# Replacements in a nanobody designed against a HIT family protein

The target was a HIT family protein from the Patescibacteria group.

Target sequence: MSLKIKRLTDKLEEVEDCIFCKIASGEIPCYKIWEDENYLAFLDIKPVAEGHTLVIPKKHYRWVWDLPRRQPVGGQGGPNYSEYWEKVREVKNLLDKKFHPEWVEIKVIGIDVPHAHIHLIPHCQIKAVAD

Starting nanobody sequence: EVQLVESGGGLVQPGRSLTLSCAASGFTISGSIVGWYRQAPGKQRELVAAILRNLIQYADSVKGRFTISRDNAKNSIYLQMNSLRPEDTALYYCAIVPGSDSPYGTGYGDVYWGQGTQVTVSS

In silico complex, binder last:
Amino acid sequence: MSLKIKRLTDKLEEVEDCIFCKIASGEIPCYKIWEDENYLAFLDIKPVAEGHTLVIPKKHYRWVWDLPRRQPVGGQGGPNYSEYWEKVREVKNLLDKKFHPEWVEIKVIGIDVPHAHIHLIPHCQIKAVAD
Amino acid sequence: EVQLVESGGGLVQPGRSLTLSCAASGFTISGSIVGWYRQAPGKQRELVAAILRNLIQYADSVKGRFTISRDNAKNSIYLQMNSLRPEDTALYYCAIVPGSDSPYGTGYGDVYWGQGTQVTVSS
């Protein structure tokens, strides 16, 4: 039996242990930004900037690249790769309306939680807190 | 170890108020997302309110009647429940997802649940 090399991406292997699956099912809380049948957008818990949002498929995929191709007419309903990116753009438009950022950073990292997610990070001028 | 202790439940008449609290120990709640959930007999557990820093969301059924708040100095979360109705009768739980440090990630770590506190609204 050879020694198994542990990689950074070996964190979670089971759907039942995936915290984003639990968030998508409503089992644990999130601050929801937007949702439809197949996708969910919610706030990052340790944001880089105000409005730092994660967009995920509700169905479990390990990587963004694992979402399937668009199916032919009459195929199974469900998330697909190109639709996911269109939904990310829709969420970005919501963030524009809410935060009026100068620009929005997008990142795909995927190491911390082994469930496909895309970061949207709105970058704004710092505002004085007047309360 | 990490512990969450809910308190403040009880039997009250419709239209009255209760304040629930959730005291956390073993970690700090600042930087966590916190939710209050409830489960009525024969129903699925549902989210009532969530708070992340200064951002708050409520279920439509409680909006305007319930208020979630946080006291970081006491490491505690509160749910003020006003204008209580019989359909608010449920076992109420707090759930906390502490933020985790990761240079590569989302900050989401494990979830912790309390044991629950019963709220009964009956005339």

All structures and effects on binding were computed, and none was tested by experiment.

## 1. Ile33Leu + Val111Asp

In the starting binder, Ile33 of CDR1 lay against target Pro29, Cys30, Tyr31 and Ile45, while Val111 of CDR3 touched target Ile28. Modeling suggested that the replacements severely hindered recognition of the target. No reliable pose emerged, but placing a charge against nonpolar Ile28 may have been costly. The starting design remained the running best.

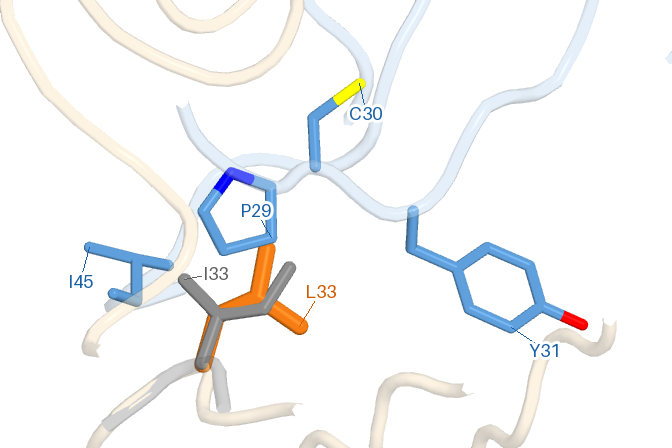
Ile33Leu overlaid on the earlier pose, with the old side chain gray, the new one orange, and target Pro29, Cys30, Tyr31 and Ile45 blue. Dashes in these pictures mark polar contacts in a single prediction; the text goes by what most predictions agree on, which may be fewer bonds.

## 2. Ile56Trp + Thr106His

Ile56 of CDR2 grazed target Tyr31. Thr106 of CDR3 packed against target Phe20, Leu54 and His117, and its backbone hydrogen-bonded to target Ile45 and Asp112. Predicted binding held steady versus the running best, and neither replacement was kept. Trp56 stayed peripheral, while His106 met target Phe20 and Val113. New hydrogen bonds from binder Ser102 and Gly107 may have offset those lost at position 106.

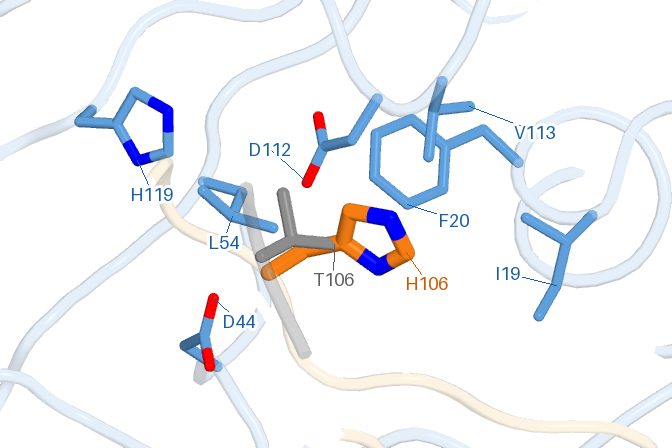
Thr106His with target Phe20, Leu54, Asp112 and Val113.

## 3. Ile33Thr + Gly35Lys + Ser102Arg

In CDR1, Ile33 covered the patch around target Pro29, which Gly35 just reached; Ser102 of CDR3 brushed target Asp112. The modeled interaction lost much of its strength against the running best. The mutant could not be placed with confidence. Reduced nonpolar surface at position 33 and crowding by lysine were both plausible causes.

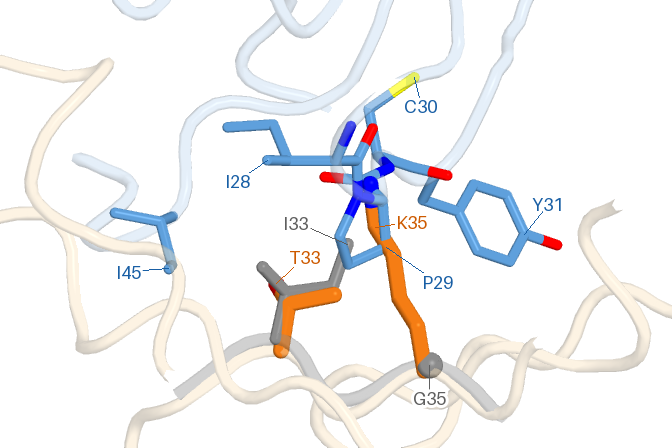
Ile33Thr + Gly35Lys overlaid on the earlier pose, with target Ile28, Pro29, Cys30, Tyr31 and Ile45.

## 4. Gln57Tyr + Gly105Lys

Gln57 of CDR2 rested on target Tyr31 and Lys32 and hydrogen-bonded to the Lys32 backbone. Gly105 of CDR3 lightly touched target Asp44, Asp112 and His119. The calculations indicated that the pair hindered recognition. The pose was uncertain, though tyrosine may have failed to reproduce the amide's hydrogen bond, or lysine may have lacked room.

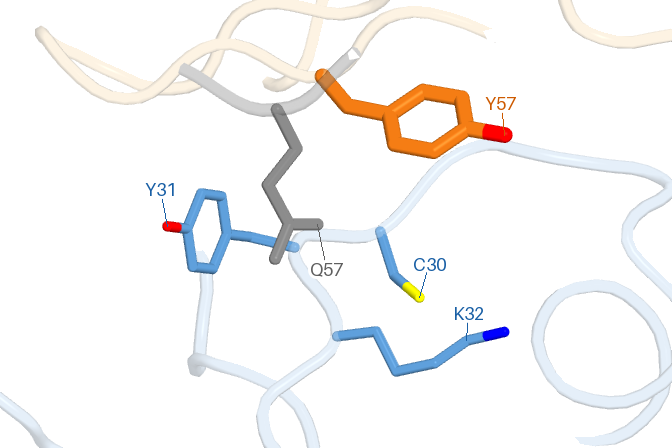
Gln57Tyr with target Cys30, Tyr31 and Lys32.

## 5. Leu55Trp + Pro98Leu

Leu55 of CDR2 contacted target Tyr31, and Pro98 of CDR3 skimmed target Ile45. Computed binding stayed about level with the running best, which was retained. Trp55 additionally reached target Leu43, Glu50, Lys98 and Phe99, while Leu98 remained marginal. Among other shifts, binder Thr106 lost its backbone bond to target Ile45, perhaps canceling any benefit of the wider contact.

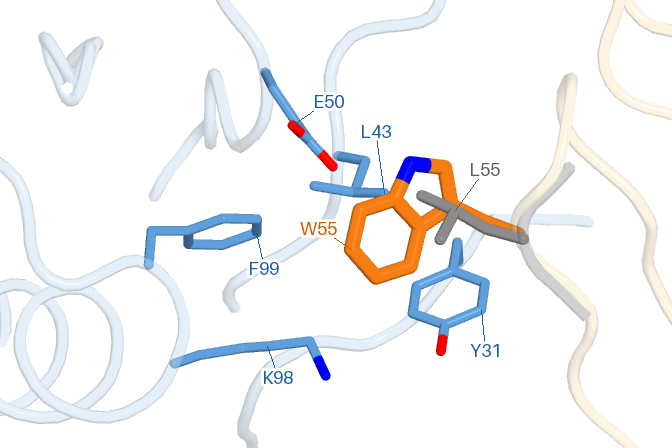
Leu55Trp with target Tyr31, Leu43, Glu50, Lys98 and Phe99.

## 6. Gln57Tyr + Thr106Ile

Binder Gln57 bonded to the backbone of target Lys32, and binder Thr106 sat against target Phe20, Leu54 and His117. The mutant's interaction was predicted to be far weaker than that of the running best. No dependable pose was available to explain this. Both mutants containing Tyr57 had now fared poorly, which cast suspicion on it without clearing Ile106.

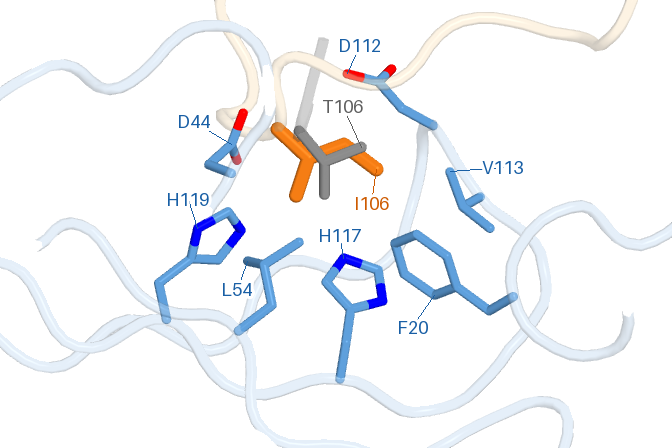
Thr106Ile with target Phe20, Leu54, Asp112 and His117.

## 7. Ser102Asn + Gly107Arg

In CDR3, Ser102 lay at the edge of target Asp112, and Gly107 made light contact with target Asp44, Ile45, Lys46 and Asp112. Modeling suggested that these replacements greatly impaired recognition. The binding geometry was unresolved. Although the nearby acids might attract arginine, a glycine position so closely surrounded probably offered it little space.

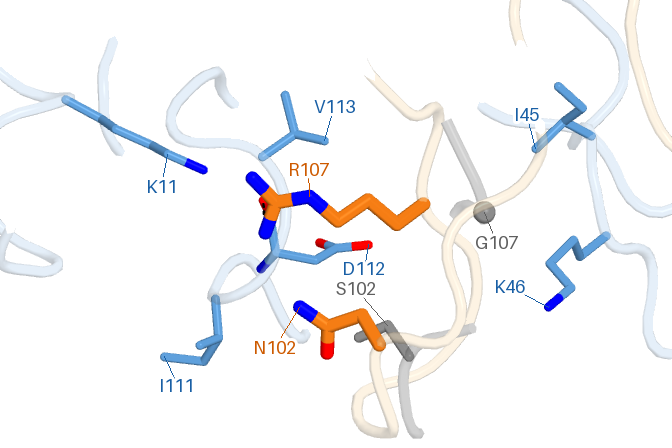
Ser102Asn + Gly107Arg with target Ile45, Lys46, Ile111 and Asp112.

## 8. Gly99Arg + Gly107Arg

Both CDR3 glycines grazed target Ile45 and Lys46, with Gly107 also near target Asp44 and Asp112. Predicted binding deteriorated sharply versus the running best. Again, no credible pose was found. The outcome was consistent with crowding at position 107, and repulsion between the arginines and target Lys46 may have added to it.

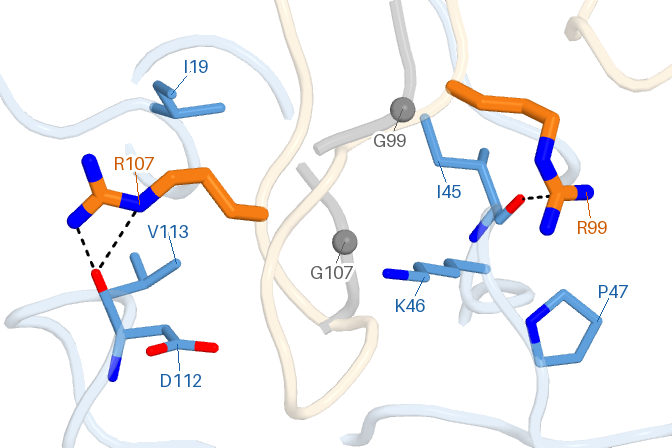
Gly99Arg + Gly107Arg with target Ile45, Lys46, Pro47 and Asp112.

## 9. Arg53Lys + Ser102Val

Arg53 of CDR2 hydrogen-bonded to the backbone of target Ile45 and leaned on target Pro47; Ser102 of CDR3 scarcely met target Asp112. The computed interaction lost strength against the running best. Lys53 made no such bond and hardly reached Pro47, and binder Thr106 also lost its bond to Ile45. Val102 packed against Asp112, a poor partner for a nonpolar group. Preserving the charge at position 53 may not have made up for arginine's longer reach.

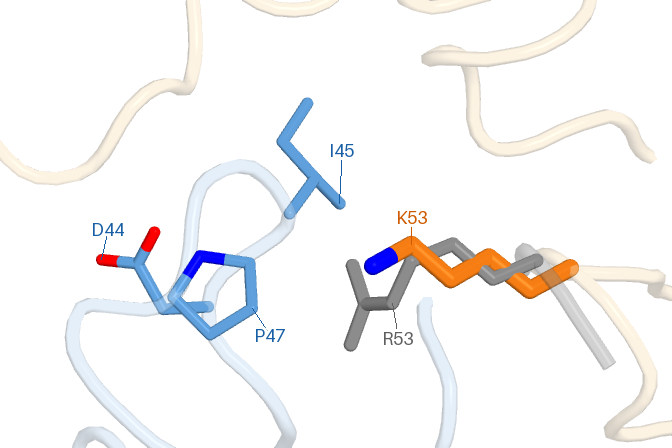
Arg53Lys with target Asp44, Ile45 and Pro47.

## 10. Gln57Asp + Asp101Trp + Thr106Ile

Gln57 of CDR2 held the backbone of target Lys32. In CDR3, Asp101 formed a salt bridge with target Lys46, and Thr106 occupied the patch around target Phe20. The model indicated that the combination strongly hindered recognition. It gave no trustworthy pose, but tryptophan could not have kept the salt bridge, and the shorter Asp57 lacked glutamine's side-chain hydrogen-bond donor.

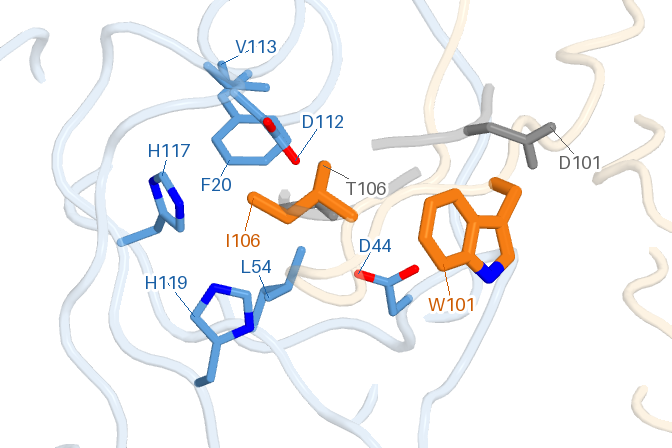
Asp101Trp + Thr106Ile with target Phe20, Asp44, Leu54 and Asp112.

## 11. Gly31Phe + Val97Tyr

Target Ile45 was brushed by Gly31 of CDR1 and contacted more firmly by Val97 of CDR3. Expected binding was essentially unchanged, so the running best stood. The pose shifted: Phe31 remained peripheral, while Tyr97 met target Ile19 and hydrogen-bonded to target Lys22. Binder Ile33 left target Pro29, Cys30 and Ile45 for Ile28, suggesting a roughly even exchange of contacts.

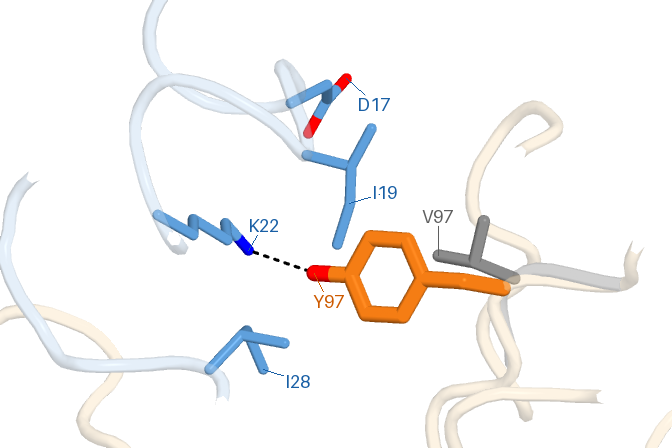
Val97Tyr, with the old binder overlaid on the new pose, beside target Asp17, Ile19, Lys22 and Ile28.

## 12. Ser32Tyr + Gly107Val

Ser32 of CDR1 just reached target Ile45, and Gly107 of CDR3 bordered target Asp44, Ile45, Lys46 and Asp112. The predicted interaction was much weaker than that of the running best. No pose could be assigned confidently. Valine, like arginine, may have been too bulky for position 107, although neither was tried alone.

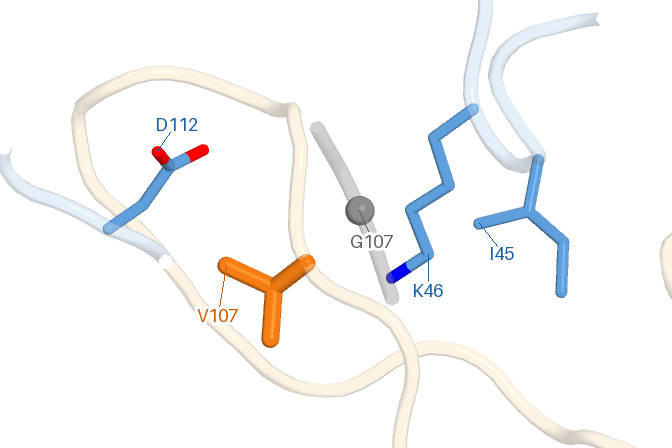
Gly107Val with target Ile45, Lys46 and Asp112.

## 13. Ala95Arg + Gly109Leu

In CDR3, Ala95 nestled against target Pro29, and Gly109 skimmed target Ile19. Modeling suggested that the pair severely disrupted recognition. The new contacts could not be established. Both replacements enlarged small residues, so obstruction of the interface or distortion of the loop was a reasonable inference.

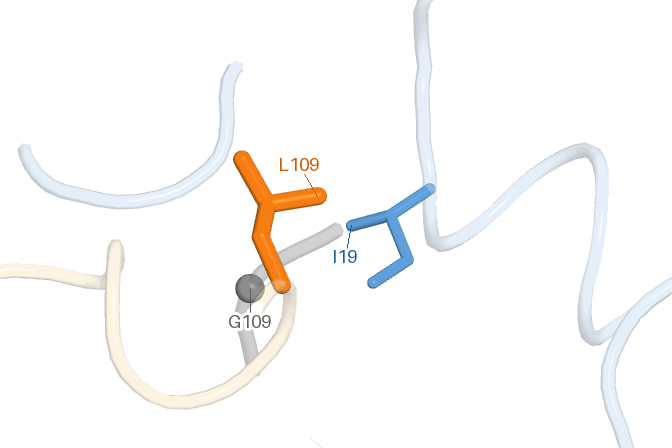
Gly109Leu with target Ile19.

## 14. Val34Asp + Gly99Ala

Val34 of CDR1 had only marginal contact with target Pro29, as did Gly99 of CDR3 with target Ile45 and Lys46. Predicted binding improved, and this mutant became the running best. Asp34 remained marginal, whereas Ala99 packed against Lys46. Its methyl group may have filled a gap or steadied the loop. However, binder Val97, Thr106 and Tyr108 each lost some packing, so the contacts explained the gain only in part.

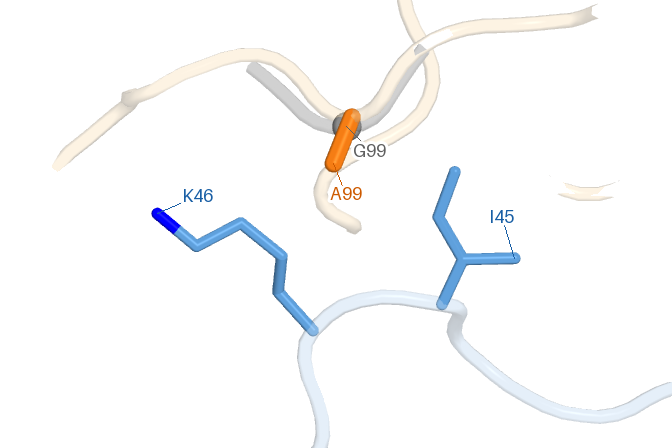
Gly99Ala with target Ile45 and Lys46.

## 15. Ile56Pro + Gln57Glu

In CDR2 of the new running best, Ile56 grazed target Tyr31, while Gln57 still engaged target Tyr31 and Lys32. The modeled interaction lost a great deal of strength, and the mutant was set aside. Pro56 and Glu57 only brushed Tyr31, the bond to the Lys32 backbone vanished, and binder Ile33 also lost its packing on Tyr31. Glutamate resembles glutamine in shape but normally cannot donate a side-chain hydrogen bond, a likely source of the loss.

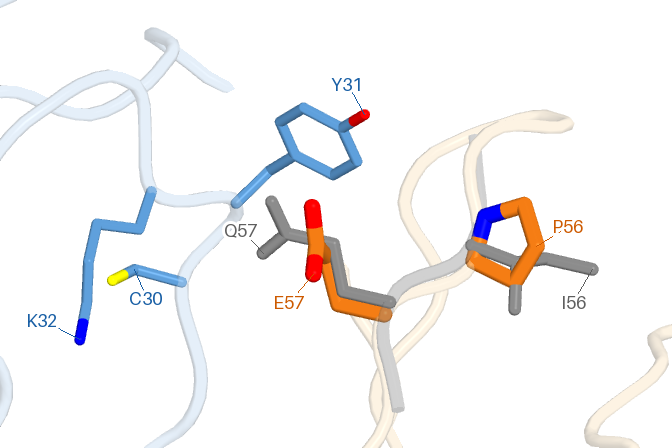
Ile56Pro + Gln57Glu with target Cys30, Tyr31 and Lys32.

## 16. Ile56Pro + Tyr104Asp + Thr106His

Ile56 of CDR2 lay at the fringe of target Tyr31. In CDR3, Tyr104 rested on target Ile111, while Thr106 touched target Phe20 and Leu54 and bonded through its backbone to target Ile45 and Asp112. The model suggested enhanced recognition, and all three replacements were carried forward.

Asp104 hydrogen-bonded to the target backbone from Gly110 through Val113, and its own backbone bonded to target His119. A run of backbone amides can cradle a carboxylate, which probably outweighed repulsion from nearby target Asp112. His106 contacted Phe20 and Val113 and bonded to Asp112, keeping the backbone bond to Ile45. Because the earlier His106 mutant had been neutral, Asp104 seemed the likeliest contributor, though it was not isolated. Pro56 stayed peripheral, and its tolerance here pointed to Glu57 as the liability in mutant 15.

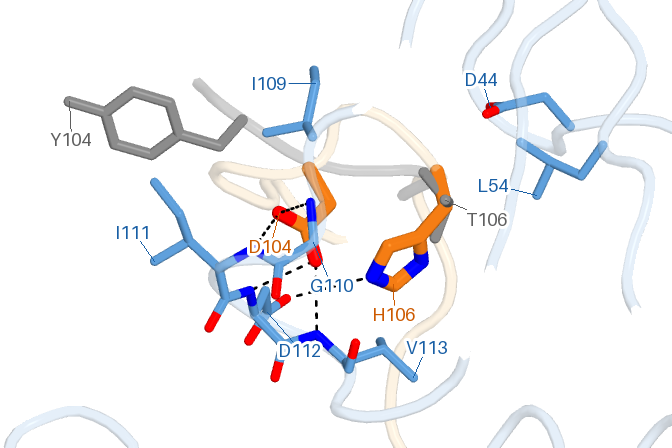
Tyr104Asp + Thr106His with target Gly110, Ile111, Asp112 and Val113.

## 17. Ile33Met + Ser100Arg

Ile33 of CDR1 covered target Pro29, Cys30, Tyr31 and Ile45, and Ser100 of CDR3 lightly touched target Lys46. Computed binding improved over the running best, and both replacements were kept. Met33 preserved the same nonpolar contacts, while Arg100 formed a salt bridge with target Asp112. That pairing plausibly helped, despite some lost packing at binder Val97 and Tyr108, but a better fit by flexible methionine could not be excluded.

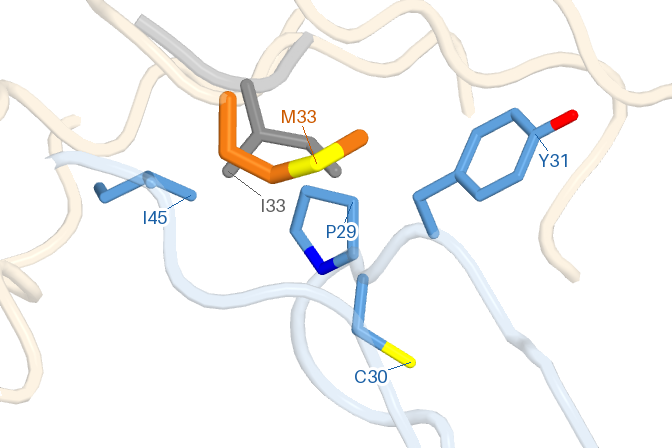
Ile33Met with target Pro29, Cys30, Tyr31 and Ile45.

## The resulting design and the target's preferences

Mutant 17 was the best overall and was predicted to bind far better than the start. It carried Ile33Met + Val34Asp + Ile56Pro + Gly99Ala + Ser100Arg + Tyr104Asp + Thr106His.

Final nanobody sequence: EVQLVESGGGLVQPGRSLTLSCAASGFTISGSMDGWYRQAPGKQRELVAAILRNLPQYADSVKGRFTISRDNAKNSIYLQMNSLRPEDTALYYCAIVPARDSPDGHGYGDVYWGQGTQVTVSS

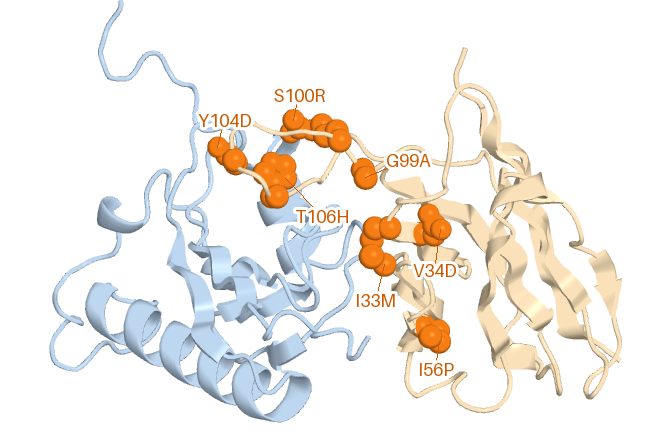
The final complex, with the target pale blue, the binder pale orange, and side chains that differ from the start as orange spheres.

The predictions favored nonpolar cover for the target's Ile28 to Tyr31 stretch, supplied by binder Met33, Tyr37, Leu52, Leu55, Val97 and Val111. Beside it, they favored glutamine at binder position 57, bonded to the backbone of target Lys32. Binder Tyr108 lay against target Ile23, Phe42, Ile45 and Leu54; like Tyr37, it combined aromatic packing with bonding to the target backbone, though neither was ever varied.

Elsewhere in CDR3, the predictions favored well-placed polar groups: Asp104 against the target backbone from Gly110 to Val113, Arg100 and His106 directed at target Asp112, and Asp101 paired with target Lys46. Small residues accompanied them, with alanine at binder positions 95 and 99 and glycine at 105, 107 and 109.

Since replacements always came in groups, the cautions are inferences. The predictions favored avoiding bulk at binder position 107, charge against the nonpolar patch at target Ile28 and Pro29, and even conservative replacements of binder Arg53 or Gln57 that gave up hydrogen bonds to the target backbone.